Reading the interface of a minibinder and an Acinetobacter DUF4065 protein

A phenylalanine juts from a helix of the target, a DUF4065 domain-containing protein from Acinetobacter, and four side chains of a 68-residue minibinder gather around it. We follow this interface one swap at a time, comparing each variant with the parent sequence, the best design up to that point. All structures and binding outcomes here come from computation, and none is measured.

Target sequence: MAYSALQVANRIIEKGREKGLYFTQMQLLKLVYIAHGWYLAVSDAPLINNQVEAWKYGPVISDLYQVVKVFGSEQIKGDLINNPVAFSDDAETVMDFVIRNYGSFSAFKLSEITHAPNTPWSETFNQDGGWAEVITNGAIQKHYRELYKQYFN

Starting binder sequence: SMSLWEILWNIASVYQKILDKLQAKLAKIKDKNSKRAKKVQAQIDDVQAALASVEKGQFKVMKADDDR

Computed backbone of the complex, before any changes:
């Protein structure tokens, strides 16, 4: 079952706050993307129903960016939505895993991970015409399945 | 010539390498309340502030391109 990126972002904020972690919007954008990638790998289904675009500056969930860009470079202290949804156990587990393994990384380190060679972003981004091209769920899933093999042998 | 984004990226990369080394150094100090641990933590705090400043600059570049 897919969720909106905004719903997932809000849940990541809630989980982070329980652990004393607060995120900037630039961190949050990458954390939602990473959660989507791991969910694709382990659940063979999309976590978010929004498209991921290959921007010059890395993968961006443009629908989420338009909402959270108002926070600038400030840490987000409150909730993004008033009526949070219930998530499946698999989605909760993946978000917990992402916060545990990525939640303490700087915005730069999250960007470095997602903007590197041999990532879905680098395979999709084409300076001549790929500025806002969609990074397919297939490309993302393939990458995170390869990471799964390395992470869990 | 390098774009402003690329310049900021390279600055952040240098700070991130310093941060990684300082965090590894702190992890090896057994007494987290020692004078040595507090000095390393202060250095970590300074580098984290520098990274936050670079993040602010990178957001301004991204926003300017988006607004265009």

The phenylalanine is the target's Phe108, and its neighbours are Trp9, Ala12, Ser13 and Gln16 on the binder's first helix. The binder's second helix covers more ground, from the target's Thr24 and Met26 to an aromatic patch formed by its Trp55, Tyr57 and Tyr65.

The Lys60→Ala variant's predicted affinity for the target increases. Position 60 lies on the binder's second helix, and neither lysine nor alanine keeps in touch with the target, so contacts do not explain the gain. Alanine favors helical structure and may steady this stretch, though that is only an inference. Ala60 enters the parent sequence.

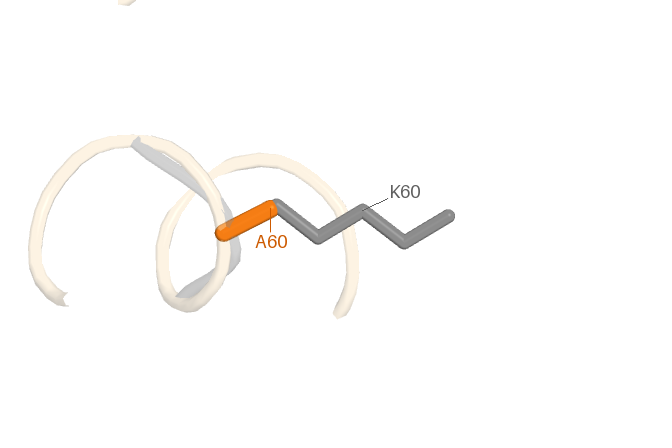
Lys60→Ala, with the old side chain gray and the new one orange; target residues, blue in close-ups, are too distant to appear here. These views use one predicted model apiece and draw its polar contacts as dashes; some don't hold up in repeat predictions, and the text doesn't count them.

Ala50→Lys leaves the binder's modelled hold on the target about as it is in the parent sequence. This position, earlier on the second helix, makes no lasting contact with the target before or after the swap. A long, charged side chain can probably extend into water here at little cost or benefit. The parent sequence keeps Ala50.

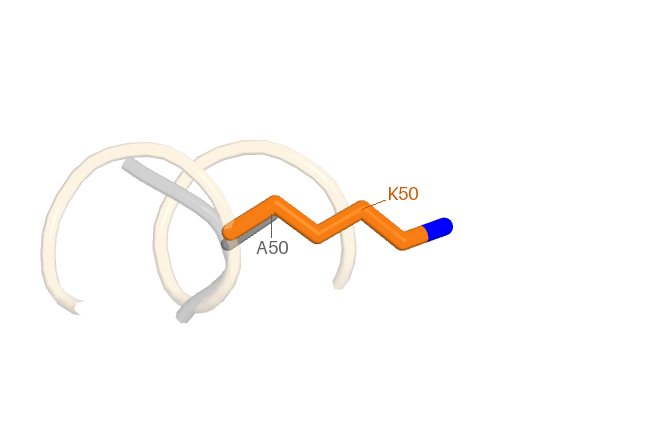
Ala50→Lys, with no target residue near enough to be drawn.

Within the binder, the Met62→Lys swap greatly decreases predicted affinity. Met62, on the second helix, nestles against the target's Trp55, Tyr57 and Tyr65, whereas the lysine variant cannot be placed reliably on the target. Methionine is flexible and nonpolar, well suited to fitting among aromatic rings. Lysine has a similar reach but ends in a charge, which is likely costly to withdraw from water into this patch. Met62 stays.

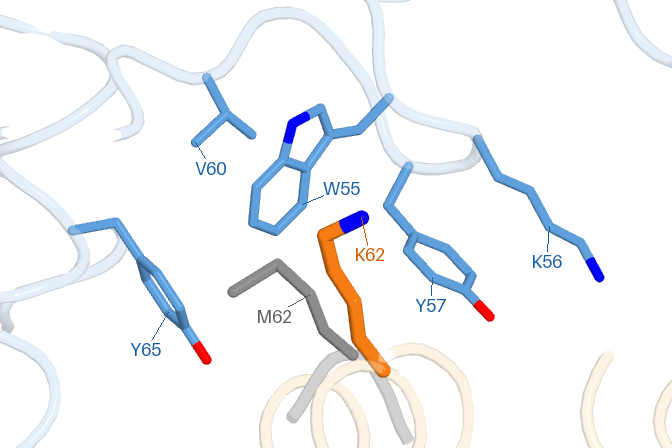
Met62→Lys, with the variant laid onto the parent's pose beside the target's Trp55, Tyr57, Val60 and Tyr65.

For Ala12→Val, the computed consequence for complex formation is a large loss. Ala12, on the binder's first helix, rests its single methyl group against the target's Phe108. With valine, no dependable bound arrangement emerges. Valine adds just two carbons, but it branches close to the backbone, so a plausible reading is that the helix lies too near the ring to make room. The swap is dropped.

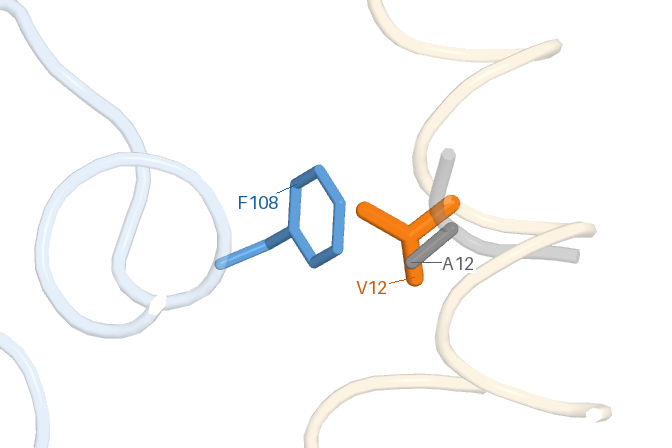
Ala12→Val beside the target's Phe108.

Under Glu55→Tyr, expected affinity goes down sharply. Glu55, on the binder's second helix, forms a hydrogen bond with the target's Thr24 and lies against that residue, Met26 and Ala107. The tyrosine variant's placement is too uncertain for its contacts to be read. A broad, rigid ring may be unable to follow the path of the slender glutamate to its polar partner. The parent sequence retains Glu55.

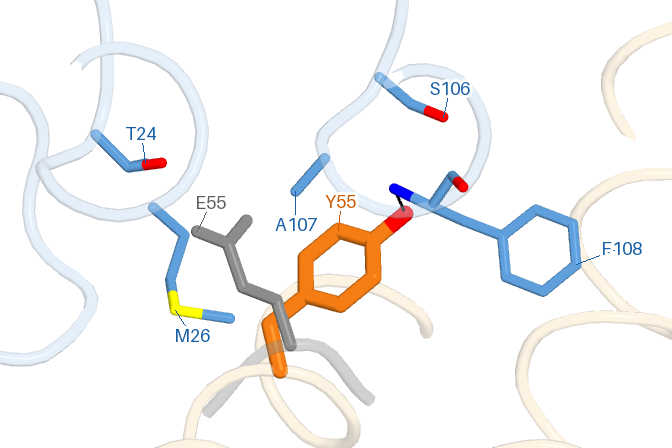
Glu55→Tyr among the target's Thr24, Met26, Ser106, Ala107 and Phe108.

The Gln58→Met variant's affinity is predicted to rise. Glutamine at this second-helix position has no persistent target partner, while methionine reaches the target's Phe108. Exchanging a polar amide for a pliable, sulfur-containing chain plausibly suits that nonpolar surface. Notice that the binder's Glu55 also shifts: it leaves the target's Thr24 and Met26, hydrogen-bonds to the backbone of Ala107 and Phe108, and leans on Phe108. The gain therefore need not come from the methionine's own contact alone. Met58 joins Ala60 in the parent sequence.

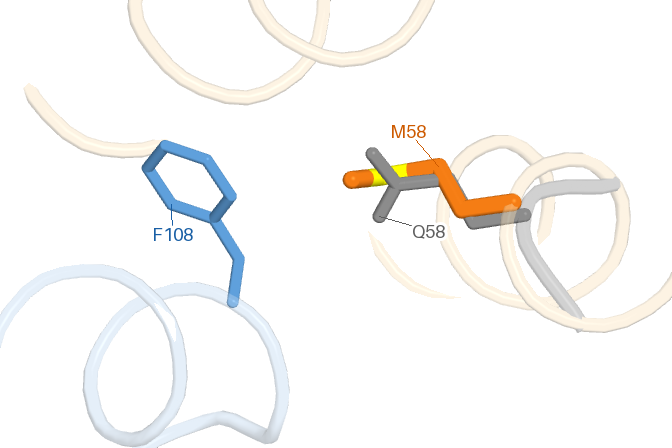
Gln58→Met beside the target's Phe108.

Phe59→Ile makes the binder's predicted hold tighter than that of the parent sequence. On the second helix, Phe59 touches the target's Gln25, Met26, Tyr65, Lys69 and Gly72. Isoleucine meets a smaller patch, comprising Gln25, Gly72 and Ser73. Meanwhile the binder's Glu55 returns to the target's Thr24, giving up its backbone hydrogen bonds and its contact with Phe108. A wider footprint is not always a better fit, and the aromatic ring may be awkwardly large here. Ile59 is carried forward with Met58 and Ala60.

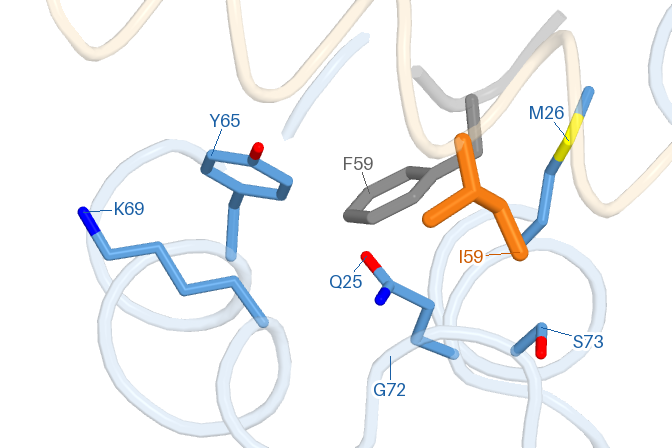
Phe59→Ile among the target's Gln25, Met26, Tyr65, Lys69, Gly72 and Ser73.

In the binder's first helix, the Gln16→Leu swap lowers computed affinity by a wide margin. Gln16 hydrogen-bonds to the target's Ser106 and lies along Phe108 and Lys109, but leucine keeps only Phe108. Elsewhere, the binder's Met58 picks up contact with that ring, and its Trp9 loses the target's His115. Leucine's side chain cannot form hydrogen bonds, which suggests that this edge of the nonpolar patch needs a polar tip. Gln16 remains.

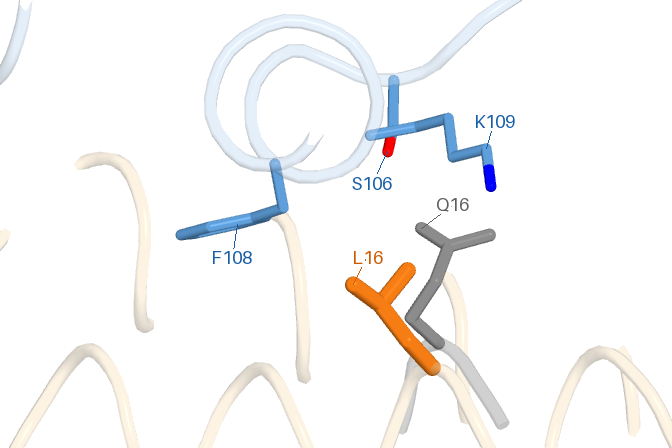
Gln16→Leu with the target's Ser106, Phe108 and Lys109.

Under Ile59→Ser, predicted affinity holds roughly steady. Where the binder's isoleucine sits against the target's Gln25, Gly72 and Ser73, the small, polar serine only grazes those residues and Met26. Taken with the phenylalanine result, this suggests that close packing at position 59 contributes little, and that being rid of the large ring matters more. With no clear advantage to serine, the parent sequence keeps Ile59.

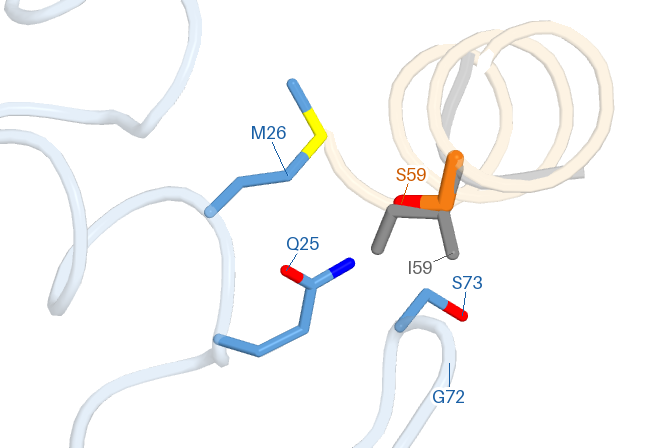
Ile59→Ser with the target's Gln25, Met26, Gly72 and Ser73.

The Gln16→Asn variant's modelled affinity decreases. Asparagine still touches the target's Phe108, but the hydrogen bond to Ser106 and the contact with Lys109 disappear. It carries the same amide as glutamine on a chain one carbon shorter, so this binder position appears to need reach as well as polarity. Leucine and asparagine each lack part of that combination, and Gln16 stays.

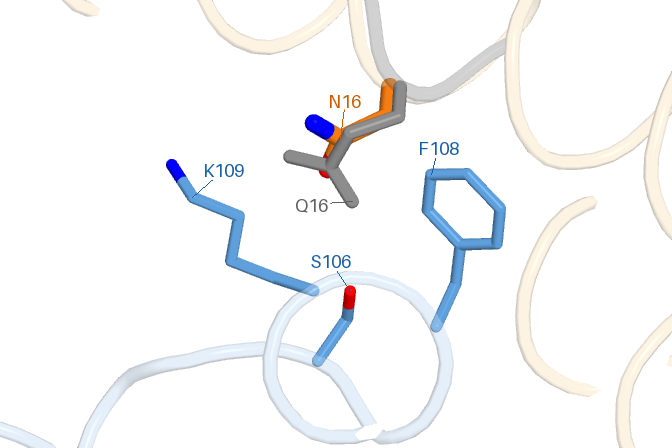
Gln16→Asn with the target's Ser106, Phe108 and Lys109.

Lys56→Tyr leaves the binder's expected hold much looser. The binder's Lys56, on the second helix, touches only the target's Ser73, while tyrosine also reaches Gln25 and Gly72. Its neighbours adjust: the binder's Ile59 loses the target's Gly72, and Glu55 trades the target's Thr24 for contact with Phe108 and hydrogen bonds to the backbone of Ala107 and Phe108. The ring may crowd this corner. However, a similar shift of Glu55 accompanies the favorable Gln58→Met swap, so that movement alone cannot explain the loss. Lys56 is retained.

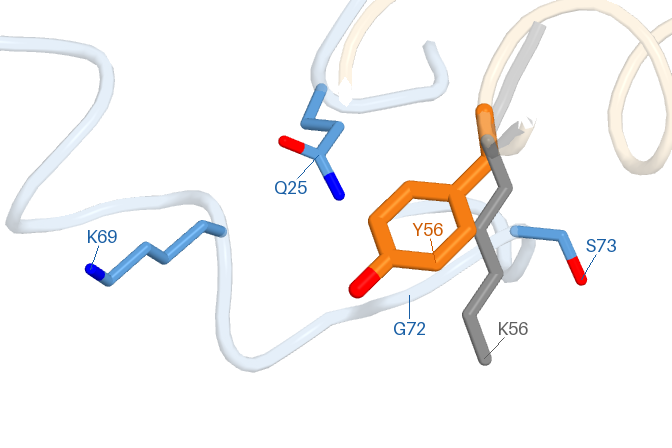
Lys56→Tyr, with the parent binder laid onto the variant's pose near the target's Gln25, Lys69, Gly72 and Ser73.

Within the binder, the Glu55→Asp swap reduces predicted affinity. Aspartate preserves the hydrogen bond to the target's Thr24 and the contacts with Thr24 and Ala107, so the differences lie elsewhere. The binder's Ile59 parts from the target's Gly72 and Ser73, its Trp5 and Met62 meet the target's Met26, and its Leu51 meets the target's Ser106. One interpretation is that the shorter side chain keeps its partners by drawing the binder into a less favorable position. Glu55 stays.

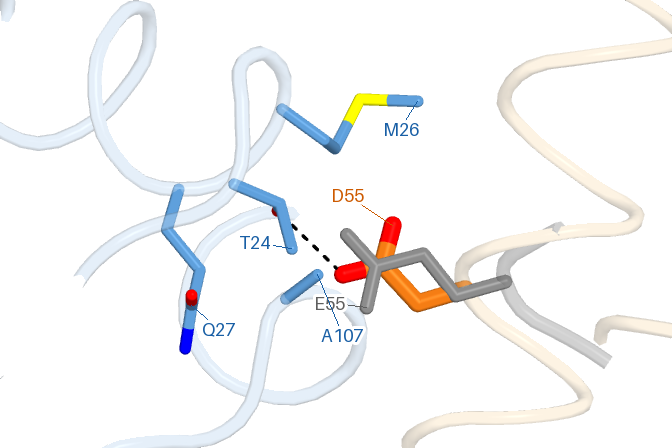
Glu55→Asp with the target's Thr24, Met26, Gln27 and Ala107.

Trp9→Ser brings a computed loss in complex formation. From the binder's first helix, Trp9 spreads across the target's Phe108, Ser111, Glu112 and His115, whereas serine just brushes Phe108. Tryptophan's double ring can cover successive turns of a target helix, and losing that coverage is the likely cost. The parent sequence keeps Trp9.

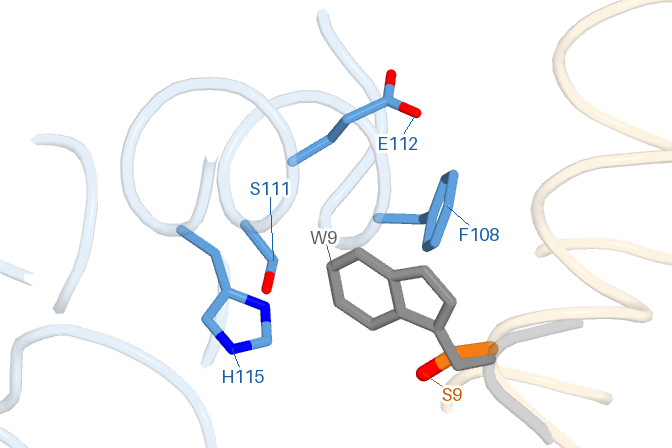
Trp9→Ser with the target's Phe108, Ser111, Glu112 and His115.

Under Ala12→Ile, modelled affinity falls steeply. In the parent sequence Ala12 sits against the target's Phe108, but the variant yields no trustworthy placement. Isoleucine branches near the backbone as valine does, and is larger still. Nonpolar chemistry ordinarily suits a phenylalanine, so the result points again to a lack of space. The swap is set aside.

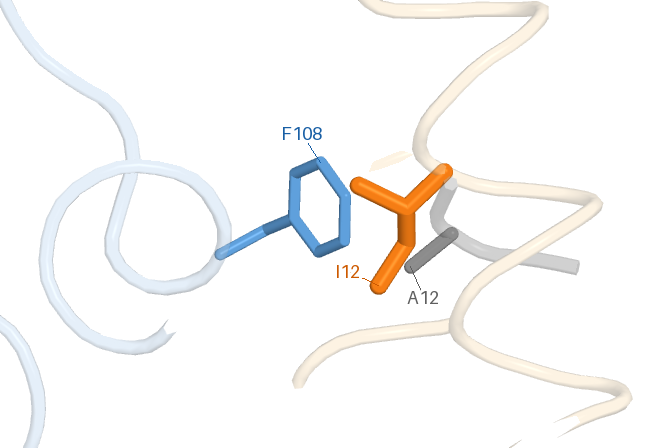
Ala12→Ile beside the target's Phe108.

The Ala12→Lys variant's predicted affinity is far lower than the parent's. Alanine's contact with the target's Phe108 gives way to a complex too uncertain to interpret. Lysine is unbranched and comfortable in helices, so branching is unlikely to be the whole problem at this binder position. Size is the shared feature, and a charge beside the nonpolar surface may add to the cost. Ala12 is kept.

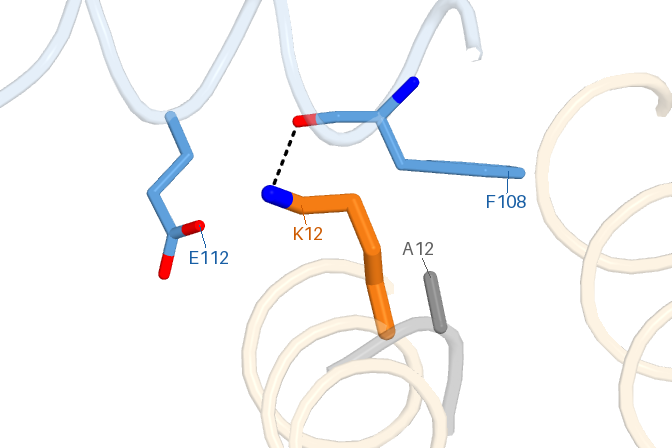
Ala12→Lys with the target's Phe108 and Glu112.

Ala12→Glu leaves the binder's computed hold far looser. Glutamate does touch the target's Phe108, as alanine does, but a retained contact need not be a favorable one: a carboxylate is a poor match for an aromatic face. Nonpolar, positive and negative replacements all fare badly here, and all are larger than alanine, making limited room the simplest inference. Ala12 remains.

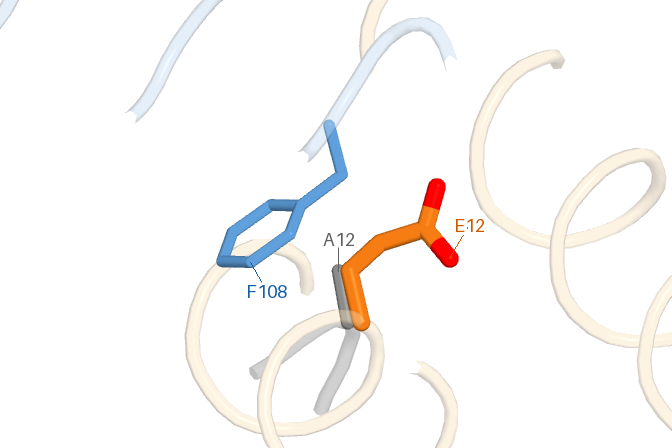
Ala12→Glu beside the target's Phe108.

The best design overall carries Gln58→Met, Phe59→Ile and Lys60→Ala, and it is predicted to bind far better than the starting sequence. Its interface is modelled with confidence. In that model the binder's Met58 rests on the target's Met26 rather than Phe108, suggesting that it can use either nonpolar neighbour.

Final binder sequence: SMSLWEILWNIASVYQKILDKLQAKLAKIKDKNSKRAKKVQAQIDDVQAALASVEKGMIAVMKADDDR

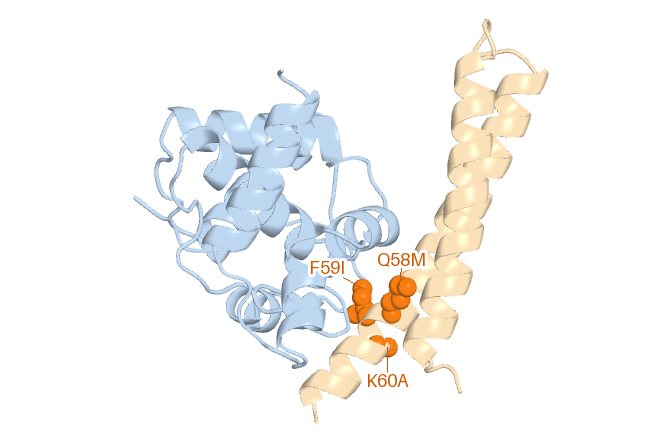
The whole final complex, with the target pale blue, the binder pale orange and the side chains that differ from the start shown as orange spheres.

On the binder's first helix, the predictions favor a close fit around the target's Phe108. That means a broad tryptophan at position 9, a small alanine at 12, and a glutamine at 16 with the length and polarity to hydrogen-bond to the target's Ser106. They disfavor cutting position 9 down to serine, enlarging position 12, or shortening the side chain at 16 or removing its amide.

On the second helix, they favor glutamate at 55 over aspartate or tyrosine, and flexible, nonpolar methionines at 58 and 62. They prefer isoleucine to phenylalanine at 59, with serine doing about as well as isoleucine, and alanine to lysine at 60, away from direct contact. They weigh against aromatic rings at 56 and 59 and against a positive charge at 62. The binder's Trp5, Val61 and Asp65 also meet the target's Tyr57, and its Asp66 forms a salt bridge with the target's Lys69, but no variant tests how much those contacts contribute.